Reading a minibinder interface on GidA, mutation by mutation

The target, the tRNA uridine 5-carboxymethylaminomethyl modification enzyme GidA from Alistipes sp. (possibly a single domain of it): MQKKSLVESLVAFARDLSVKAAEINDYLKTIGSDPLTQGRKLHDILMRNNTSFETLQEVLPKLKKFIEKNGMNEEVIEEAEIQIKYKGYIEREKFIAEKLHRLENISIPDNFDYFSMNALTIEARQKLDRIRPTTIGQASRIPGVSPADVNVLLVKFGR

The starting design, a helical minibinder of 89 residues: MSESEEEERKEMLRRYIRWLIKVLRQEVLVLLKNANEEQKRELNEIREELDRFEELVENADLKELKAIFRELKAIFEELNKIKFEIEAQ

Predicted starting complex, target first:
């Protein structure tokens, strides 16, 4: 069995293993991570940056037995961990990108009275009134409209 | 593994490591707010390590990137230890 095959089997095992909150919440507490409120797949737990196969073996006997039964060395374990963590990073980046895209698409009524919004700075009110952006994303790109002003607009229009 | 696959994996790990360094820097900043003088020295040493890794990561090969990844895991453990010490004081 080649290292690539063993790596794939460990990643698949992590996808298939269900972990109960009671099995892992003490571990999560010791590493400063939020507790589970319901069962999760091991793969999802490993996406958290401060988790590892090395430390999780100490609290998940099925994981320890699987690694030992298959004779998985540190290189296989490390490679599987990197693949899972990288996927977690990509999913976070995708979520952030989708969130930013939704901000871009939130509409501002073309007849809105910006001078009625006392929470906006005077500079922001003047520029928003003059430019009349159609979305909050457009508004956020106006020089003189601060992140604080964008948040005020999000509260008003973001629903 | 082909050279194309190794290059792709190298760039994937490099991007992940850059992000991880940013996460660790942010955690250092959070911990500094309530750290005592000894803890501040420890946190500043970690910050210097992160600066060195940030320089190294840009030209690292795959083996070097994996070594940096291992060192960053050790830094996570150090920061968690310091965090519990701060919370206990």
């Amino acid at each position: 069995m080649q290292k690539k095959s063993l790596v794939e089997s460990l990643v698949a095992f992590a996808r298939d293993l269900s972990v109960k909150a009671a099995e892992i919440n003490d571990y999560l507490k010791t590493i400063g991570s939020d507790p589970l409120t319901q069962g999760r797949k091991l793969h999802d737990i490993l996406m958290r940056n401060n988790t590892s196969f090395e430390t999780l073996q100490e609290v998940l006997p099925k994981l320890k037995k699987f690694i030992e039964k298959n004779g998985m060395n540190e290189e296989v374990i490390e490679e599987a961990e990197i693949q899972i963590k990288y996927k977690g990073y990509i999913e976070r980046e995708k979520f952030i990108a989708e969130k930013l895209h939704r901000l871009e698409n939130i509409s501002i009524p073309d007849n809105f009275d910006y001078f009625s919004m006392n929470a906006l700075t005077i500079e922001a009110r003047q520029k928003l009134d003059r430019i009349r952006p159609t979305t909050i994303g457009q508004a956020s790109r106006i020089p003189g409209v601060s992140p604080a002003d964008v948040n005020v607009l999000l509260v008003k229009f973001g629903r | 593994m082909s050279e194309s696959e190794e290059e792709e994996r190298k760039e994937m790990l490099r991007r992940y490591i850059r992000w991880l360094i940013k996460v660790l820097r942010q955690e250092v900043l959070v911990l500094l707010k309530n750290a005592n003088e000894e803890q501040k020295r420890e946190l500043n040493e970690i910050r210097e390590e992160l600066d060195r890794f940030e320089e190294l990561v840009e030209n690292a090969d795959l083996k070097e990137l994996k070594a940096i990844f291992r060192e960053l895991k050790a830094i996570f453990e150090e920061l968690n230890k310091i965090k519990f010490e701060i919370e206990a004081q």

The site was mostly helical. It took in a target stretch running from Glu78 to Arg92, where charged side chains surrounded Ile82, Tyr86 and Tyr89, along with the loop residues Asn49 and Asn50 and, at one edge, Thr30 and Ile31. The binder faced it with helices 1 and 3. All structures and binding effects here were computed, and none was measured. Each candidate was made from the best design up to that point, called the parent, and compared with it. Mutations always refer to the binder.

Candidate 1. Arg15Val + Lys83Arg appeared, in the prediction, to impair binding severely. In the parent, Arg15 on helix 1 only grazed the target's Tyr86 and Tyr89, and Lys83 on helix 3 did the same at the target's Gly32. The variant could not be placed reliably, so there were no new contacts to read. Such light contacts did not explain so large a loss, and neither mutation could be singled out. Both were dropped.

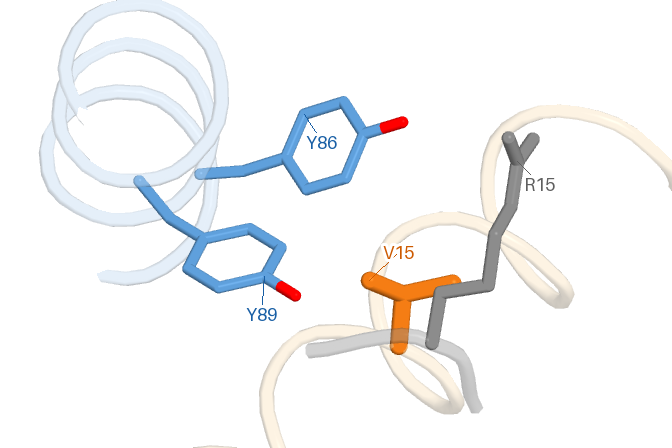
Arg15Val beside target Tyr86 and Tyr89, with the old side chain in gray, the new one in orange and the target's residues in blue. Throughout, dashed lines are the polar contacts of just the one model drawn; some don't hold up in repeat predictions, and the text doesn't count them.

Candidate 2. The Phe69Ala variant showed much poorer predicted binding. Phe69, on helix 3, had rested against the target's Ile82, a hydrophobic side chain among glutamates, and with alanine there the binder had no dependable bound position. A methyl group covers far less than a ring, so the likely cause was a gap left over Ile82. The parent kept its phenylalanine.

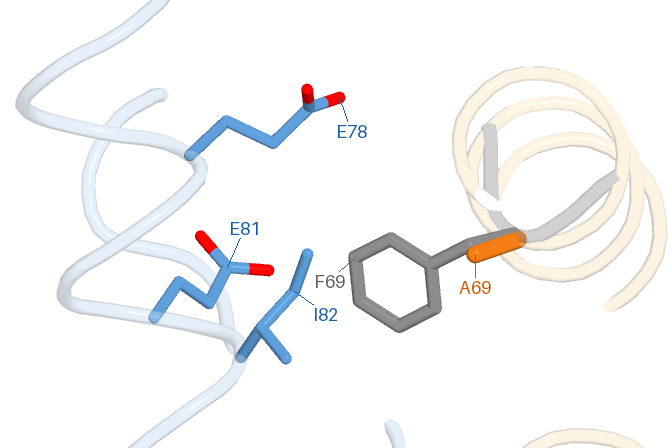
Phe69Ala laid onto the parent's pose, with target Glu78, Glu81 and Ile82.

Candidate 3. Met12Trp + Arg15Val raised a flag for a possible large loss of affinity in the prediction. On helix 1, Met12 had leaned on the target's Tyr86, while Arg15 brushed Tyr86 and Tyr89. The variant gave no trustworthy complex. A rigid indole may have been too bulky for a spot that suited flexible methionine, but that was a guess, since position 15 changed too. The starting design remained the parent.

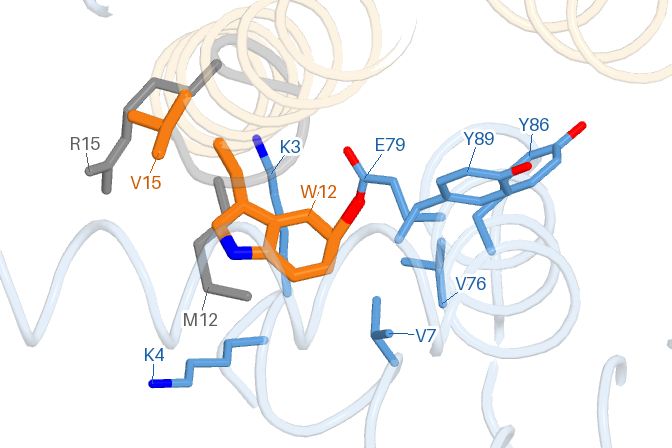
Met12Trp + Arg15Val, with nearby target residues including Lys4, Glu79, Tyr86 and Tyr89.

Candidate 4. Arg9Leu + Trp19Tyr was expected to strengthen the complex. At position 9 on helix 1, arginine's salt bridge to the target's Glu79 gave way to leucine lying against the same residue. Further along, Trp19 had contacted the target's Asn49, Tyr89 and Arg92. Tyr19 stayed against the last two and formed a hydrogen bond to Asn49, a plausible benefit of a ring that carries a hydroxyl.

Elsewhere, binder Glu5 gained a salt bridge to target Lys4, and binder Arg15 settled onto target Tyr86. Against the target's Glu78, binder Lys66 picked up a packing contact and binder Arg70 lost one. The credit could not be divided between the mutations, and both went into the new parent.

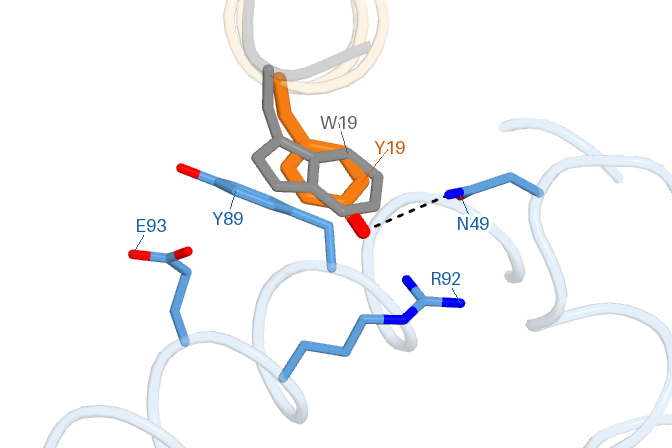
Trp19Tyr among target Asn49, Tyr89, Arg92 and Glu93.

Candidate 5. For Glu5Arg, the computed result was far weaker binding. Glu5, near the beginning of helix 1, had just acquired its salt bridge with the target's Lys4. Arginine reversed that charge, and the model no longer settled on a convincing complex. The natural inference was that attraction had turned into repulsion, so this part of the target seemed to prefer an acidic partner. Glu5 stayed.

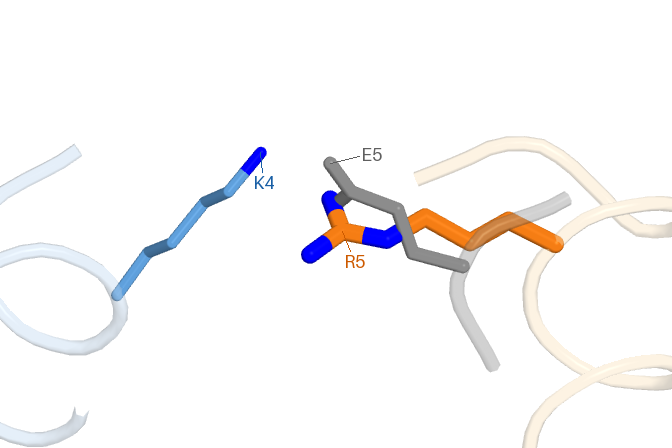
Glu5Arg laid onto the parent's pose, next to target Lys4.

Candidate 6. The Tyr16Trp + Asn80Phe variant probably bound much less strongly, going by the prediction. Tyr16 on helix 1 had hydrogen-bonded to the target's Asn49 while nestling against Lys85, Tyr86 and Tyr89. Asn80 on helix 3 had hydrogen-bonded to the backbone of the target's Thr30 and touched Ile31. The variant's placement was too uncertain to interpret. Tryptophan lacks tyrosine's hydroxyl and phenylalanine lacks asparagine's amide, so either could have cost a hydrogen bond while adding bulk. Neither was kept.

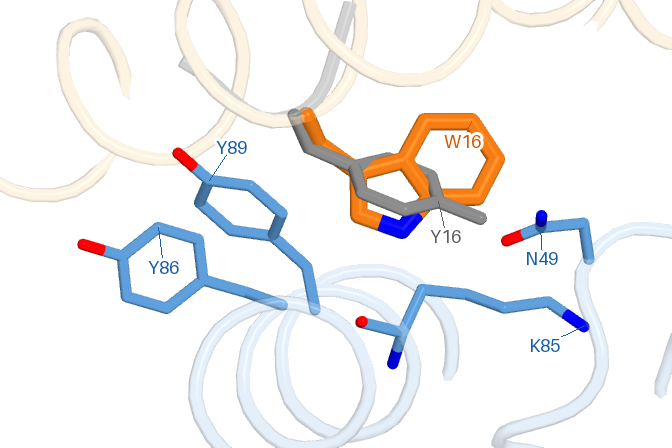
Tyr16Trp laid onto the parent's pose, with target Asn49, Lys85, Tyr86 and Tyr89.

Candidate 7. Met12Leu + Tyr16Val appeared to impair modelled binding badly. In this parent, Met12 lay against the target's Gln83 and Tyr86, and Tyr16 reached from Asn49 across to Lys85, Tyr86 and Tyr89. Again no reliable complex emerged. Valine is short and has no side-chain group for hydrogen bonding, which made it the likelier suspect, though branched leucine might also have fitted worse than methionine. The parent was unchanged.

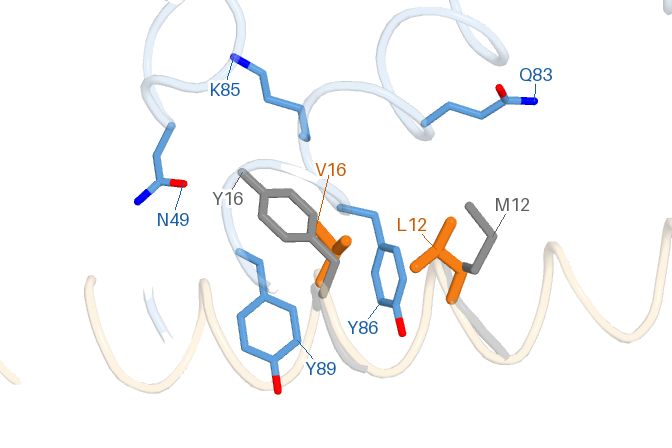
Met12Leu + Tyr16Val laid onto the parent's pose, with target Asn49, Gln83, Lys85, Tyr86 and Tyr89.

Candidate 8. The Arg15Val + Phe69Tyr variant showed better predicted binding. Arg15, which by now both touched and hydrogen-bonded to the target's Tyr86, became a valine sitting against Tyr86 and Tyr89. Tyr69 preserved phenylalanine's contact with the target's Ile82 and also met Glu81, forming a hydrogen bond to it. Meanwhile binder Tyr16 slipped off target Tyr86, and binder Lys66 off target Glu78.

Tyrosine plausibly suited position 69 because its ring could cover the hydrophobic residue while its hydroxyl served the acidic neighbor, but neither mutation was tested alone. Arg15Val had also been part of candidates 1 and 3, so those losses probably depended on its partner mutations or on the earlier parent. This pair was carried forward.

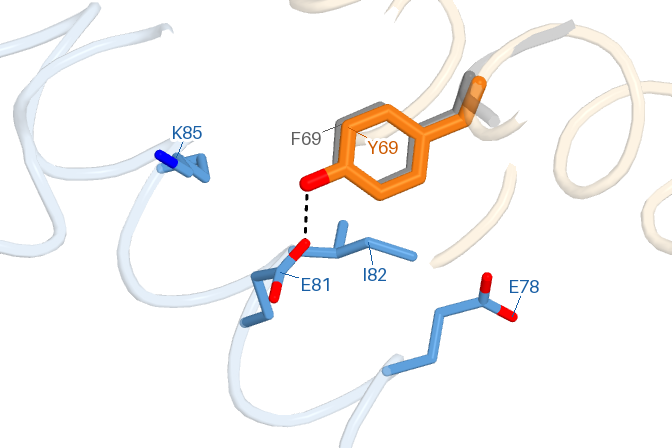
Phe69Tyr with target Glu78, Glu81, Ile82 and Lys85.

Candidate 9. Lys10Arg was flagged as a possible no-op for predicted affinity. Position 10 belonged to helix 1, but neither lysine nor arginine held a lasting contact with the target. The swap kept the positive charge and most of the length, so little change made sense. It was not adopted.

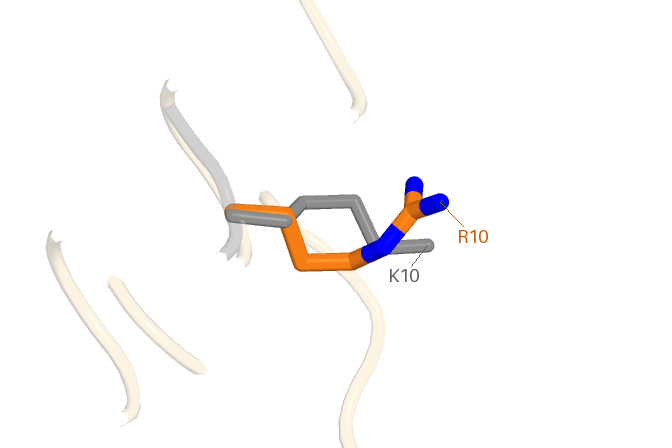
Lys10Arg, with no target residue near enough to draw.

Candidate 10. Asn44Gln + Glu48Ala was expected to leave the complex essentially unchanged. Both positions lay on helix 2 and did not engage the target before or after. Lengthening an amide and removing a negative charge there apparently mattered little to the interface, and the parent stood.

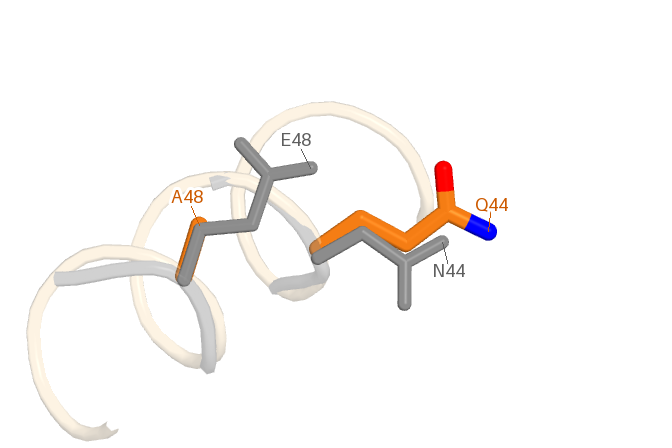
Asn44Gln + Glu48Ala, with no target residue in drawing range.

Candidate 11. Met12Leu + Tyr16Val, now applied to the newer parent, gave much weaker computed binding. This time the contacts could be read. Leu12 still met the target's Tyr86 but lost methionine's contact with Gln83. Val16 touched the target's Lys85 and Tyr86, but gave up tyrosine's hydrogen bond to Asn49 and its contact with Tyr89.

Binder Tyr19, though not mutated, lost its own hydrogen bond to Asn49 as well. That suggested the neighboring tyrosines worked together to hold the target's loop, although a contribution from Leu12 could not be excluded. The pair was discarded again.

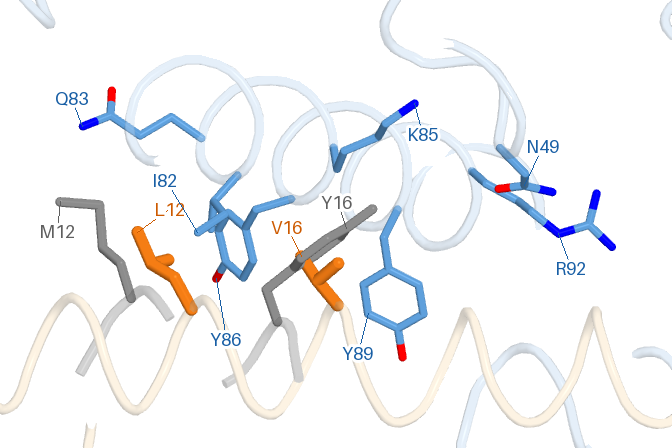
Met12Leu + Tyr16Val, with target residues including Asn49, Gln83, Lys85, Tyr86 and Tyr89.

Candidate 12. The Asn44Glu variant probably bound about as strongly as the parent, according to the model. Like asparagine and glutamine before it, glutamate at this helix 2 position found no regular partner on the target. The added charge was presumably too remote to matter, and Asn44 remained.

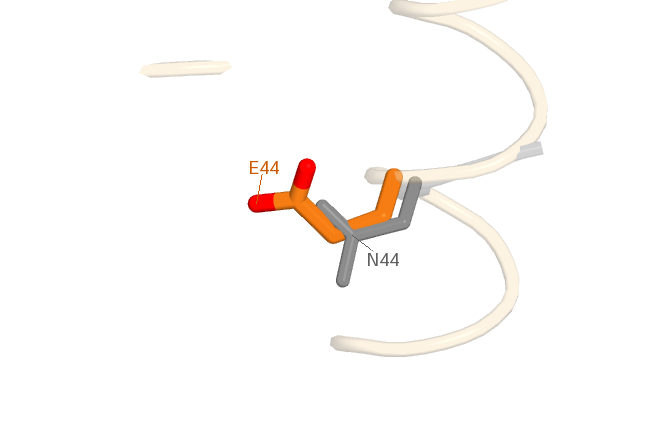
Asn44Glu, with no target residue close enough to show.

Candidate 13. Phe76Met appeared to improve predicted binding. Phe76 on helix 3 had sat against the target's Asn49 and Asn50, and methionine kept the same partners. Elsewhere, binder Met1 came to touch target Lys3 and binder Lys66 regained target Glu78, while binder Tyr16 lost contact with target Tyr89. As the only mutation, Phe76Met earned the credit, but the contacts did not make the reason clear. A flexible side chain may simply have followed the polar loop more comfortably than a flat ring. This became the parent.

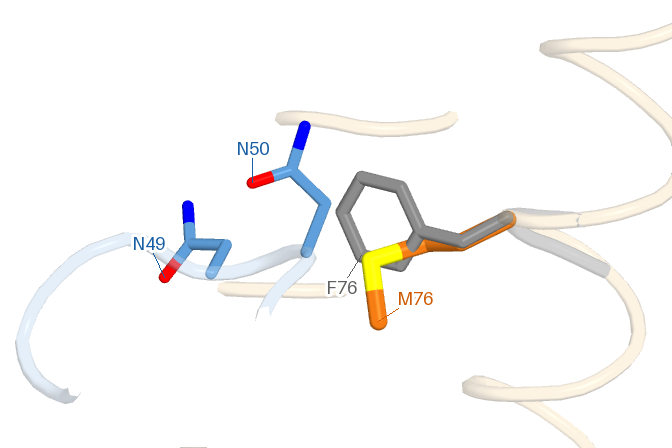
Phe76Met against target Asn49 and Asn50.

Candidate 14. The Arg41Lys + Ala74Lys variant showed practically unchanged predicted binding. Position 41 on helix 2 and position 74 on helix 3 made no persistent target contact in either design. Although binder Lys73 next door paired with the target's Glu81, the new lysine at 74 found no such partner, as one might expect when adjacent helical residues point about 100 degrees apart. Neither mutation was retained.

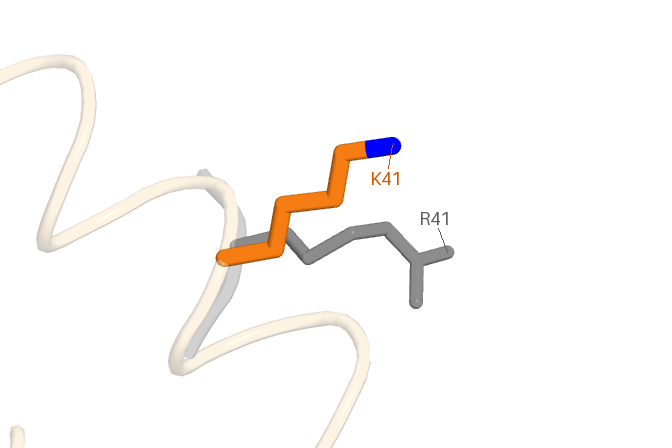
Arg41Lys, with no target residue near enough to appear.

Candidate 15. Met1Ser + Ile75Phe came up as a possible no-op for computed affinity. Serine at the binder's N-terminus lost methionine's contact with the target's Lys3, while position 75 on helix 3 stayed out of the interface with either side chain. Binder Met12 gained a contact with target Gln83. Unless these changes offset each other, the Lys3 contact was worth little and probably did not account for the gain in candidate 13. The parent was kept.

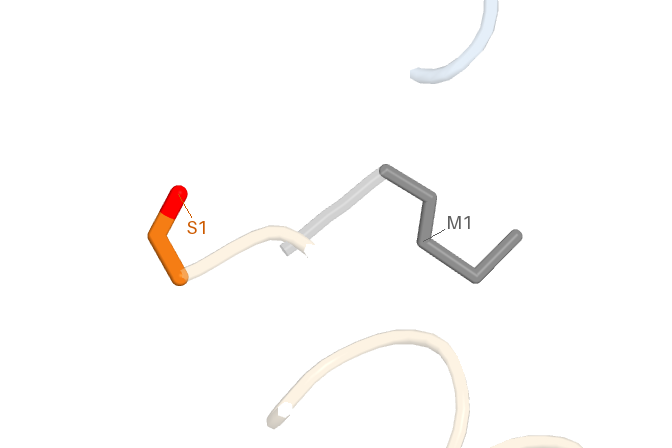
Met1Ser with the parent laid onto the new pose, and no target residue close enough to draw.

Candidate 16. Glu38Asp was expected to leave the complex much as it was. The mutation shortened an acidic side chain on helix 2 without altering its charge, and neither version made sustained contact with the target. It was not taken up.

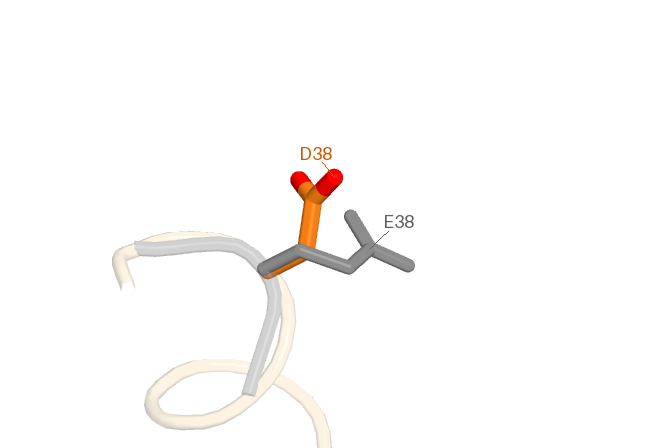
Glu38Asp, with no target residue within drawing distance.

The best design overall was candidate 13, which carried Arg9Leu + Arg15Val + Trp19Tyr + Phe69Tyr + Phe76Met. It was predicted to bind far better than the starting design, with a confidently modelled interface.

Its sequence: MSESEEEELKEMLRVYIRYLIKVLRQEVLVLLKNANEEQKRELNEIREELDRFEELVENADLKELKAIYRELKAIMEELNKIKFEIEAQ

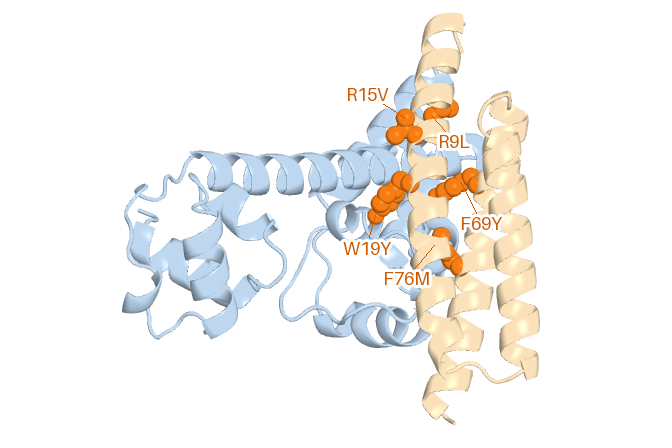
The whole final complex, with the target in pale blue, the binder in pale orange and the side chains that differ from the start as orange spheres.

So what did this target want? The predictions favored hydrophobic cover for its Ile82 and exposed tyrosines, with hydrogen bonds alongside. Binder position 69 seemed to need a large ring over Ile82, supported by Leu9 and Leu13, and tyrosine there also reached the target's Glu81. Binder Met12 and Val15 covered target Tyr86, with Val15 extending to Tyr89. At the target's loop, the favored arrangement had tyrosines at binder positions 16 and 19 hydrogen-bonded to Asn49, Tyr19 also bonded to Arg92, Leu20 nearby, and methionine at 76 against Asn49 and Asn50. Of these preferences, only a ring over alanine at 69 and methionine over phenylalanine at 76 came from single mutations.

Around that core, the predictions favored complementary charges. Binder Glu5 paired with target Lys4, and binder Lys66, Arg70 and Lys73 with target Glu79, Glu78 and Glu81 respectively, though only position 5 was tested. Binder Asn80 and Phe84 held the edge at target Thr30.

The clearest things to avoid were a positive charge at binder position 5 and a tiny side chain at 69. Replacing Met12, Tyr16 or Asn80 also looked risky, although each was changed only in a pair. The mutations tried on helix 2 and at positions 1, 10, 74 and 75 made little predicted difference.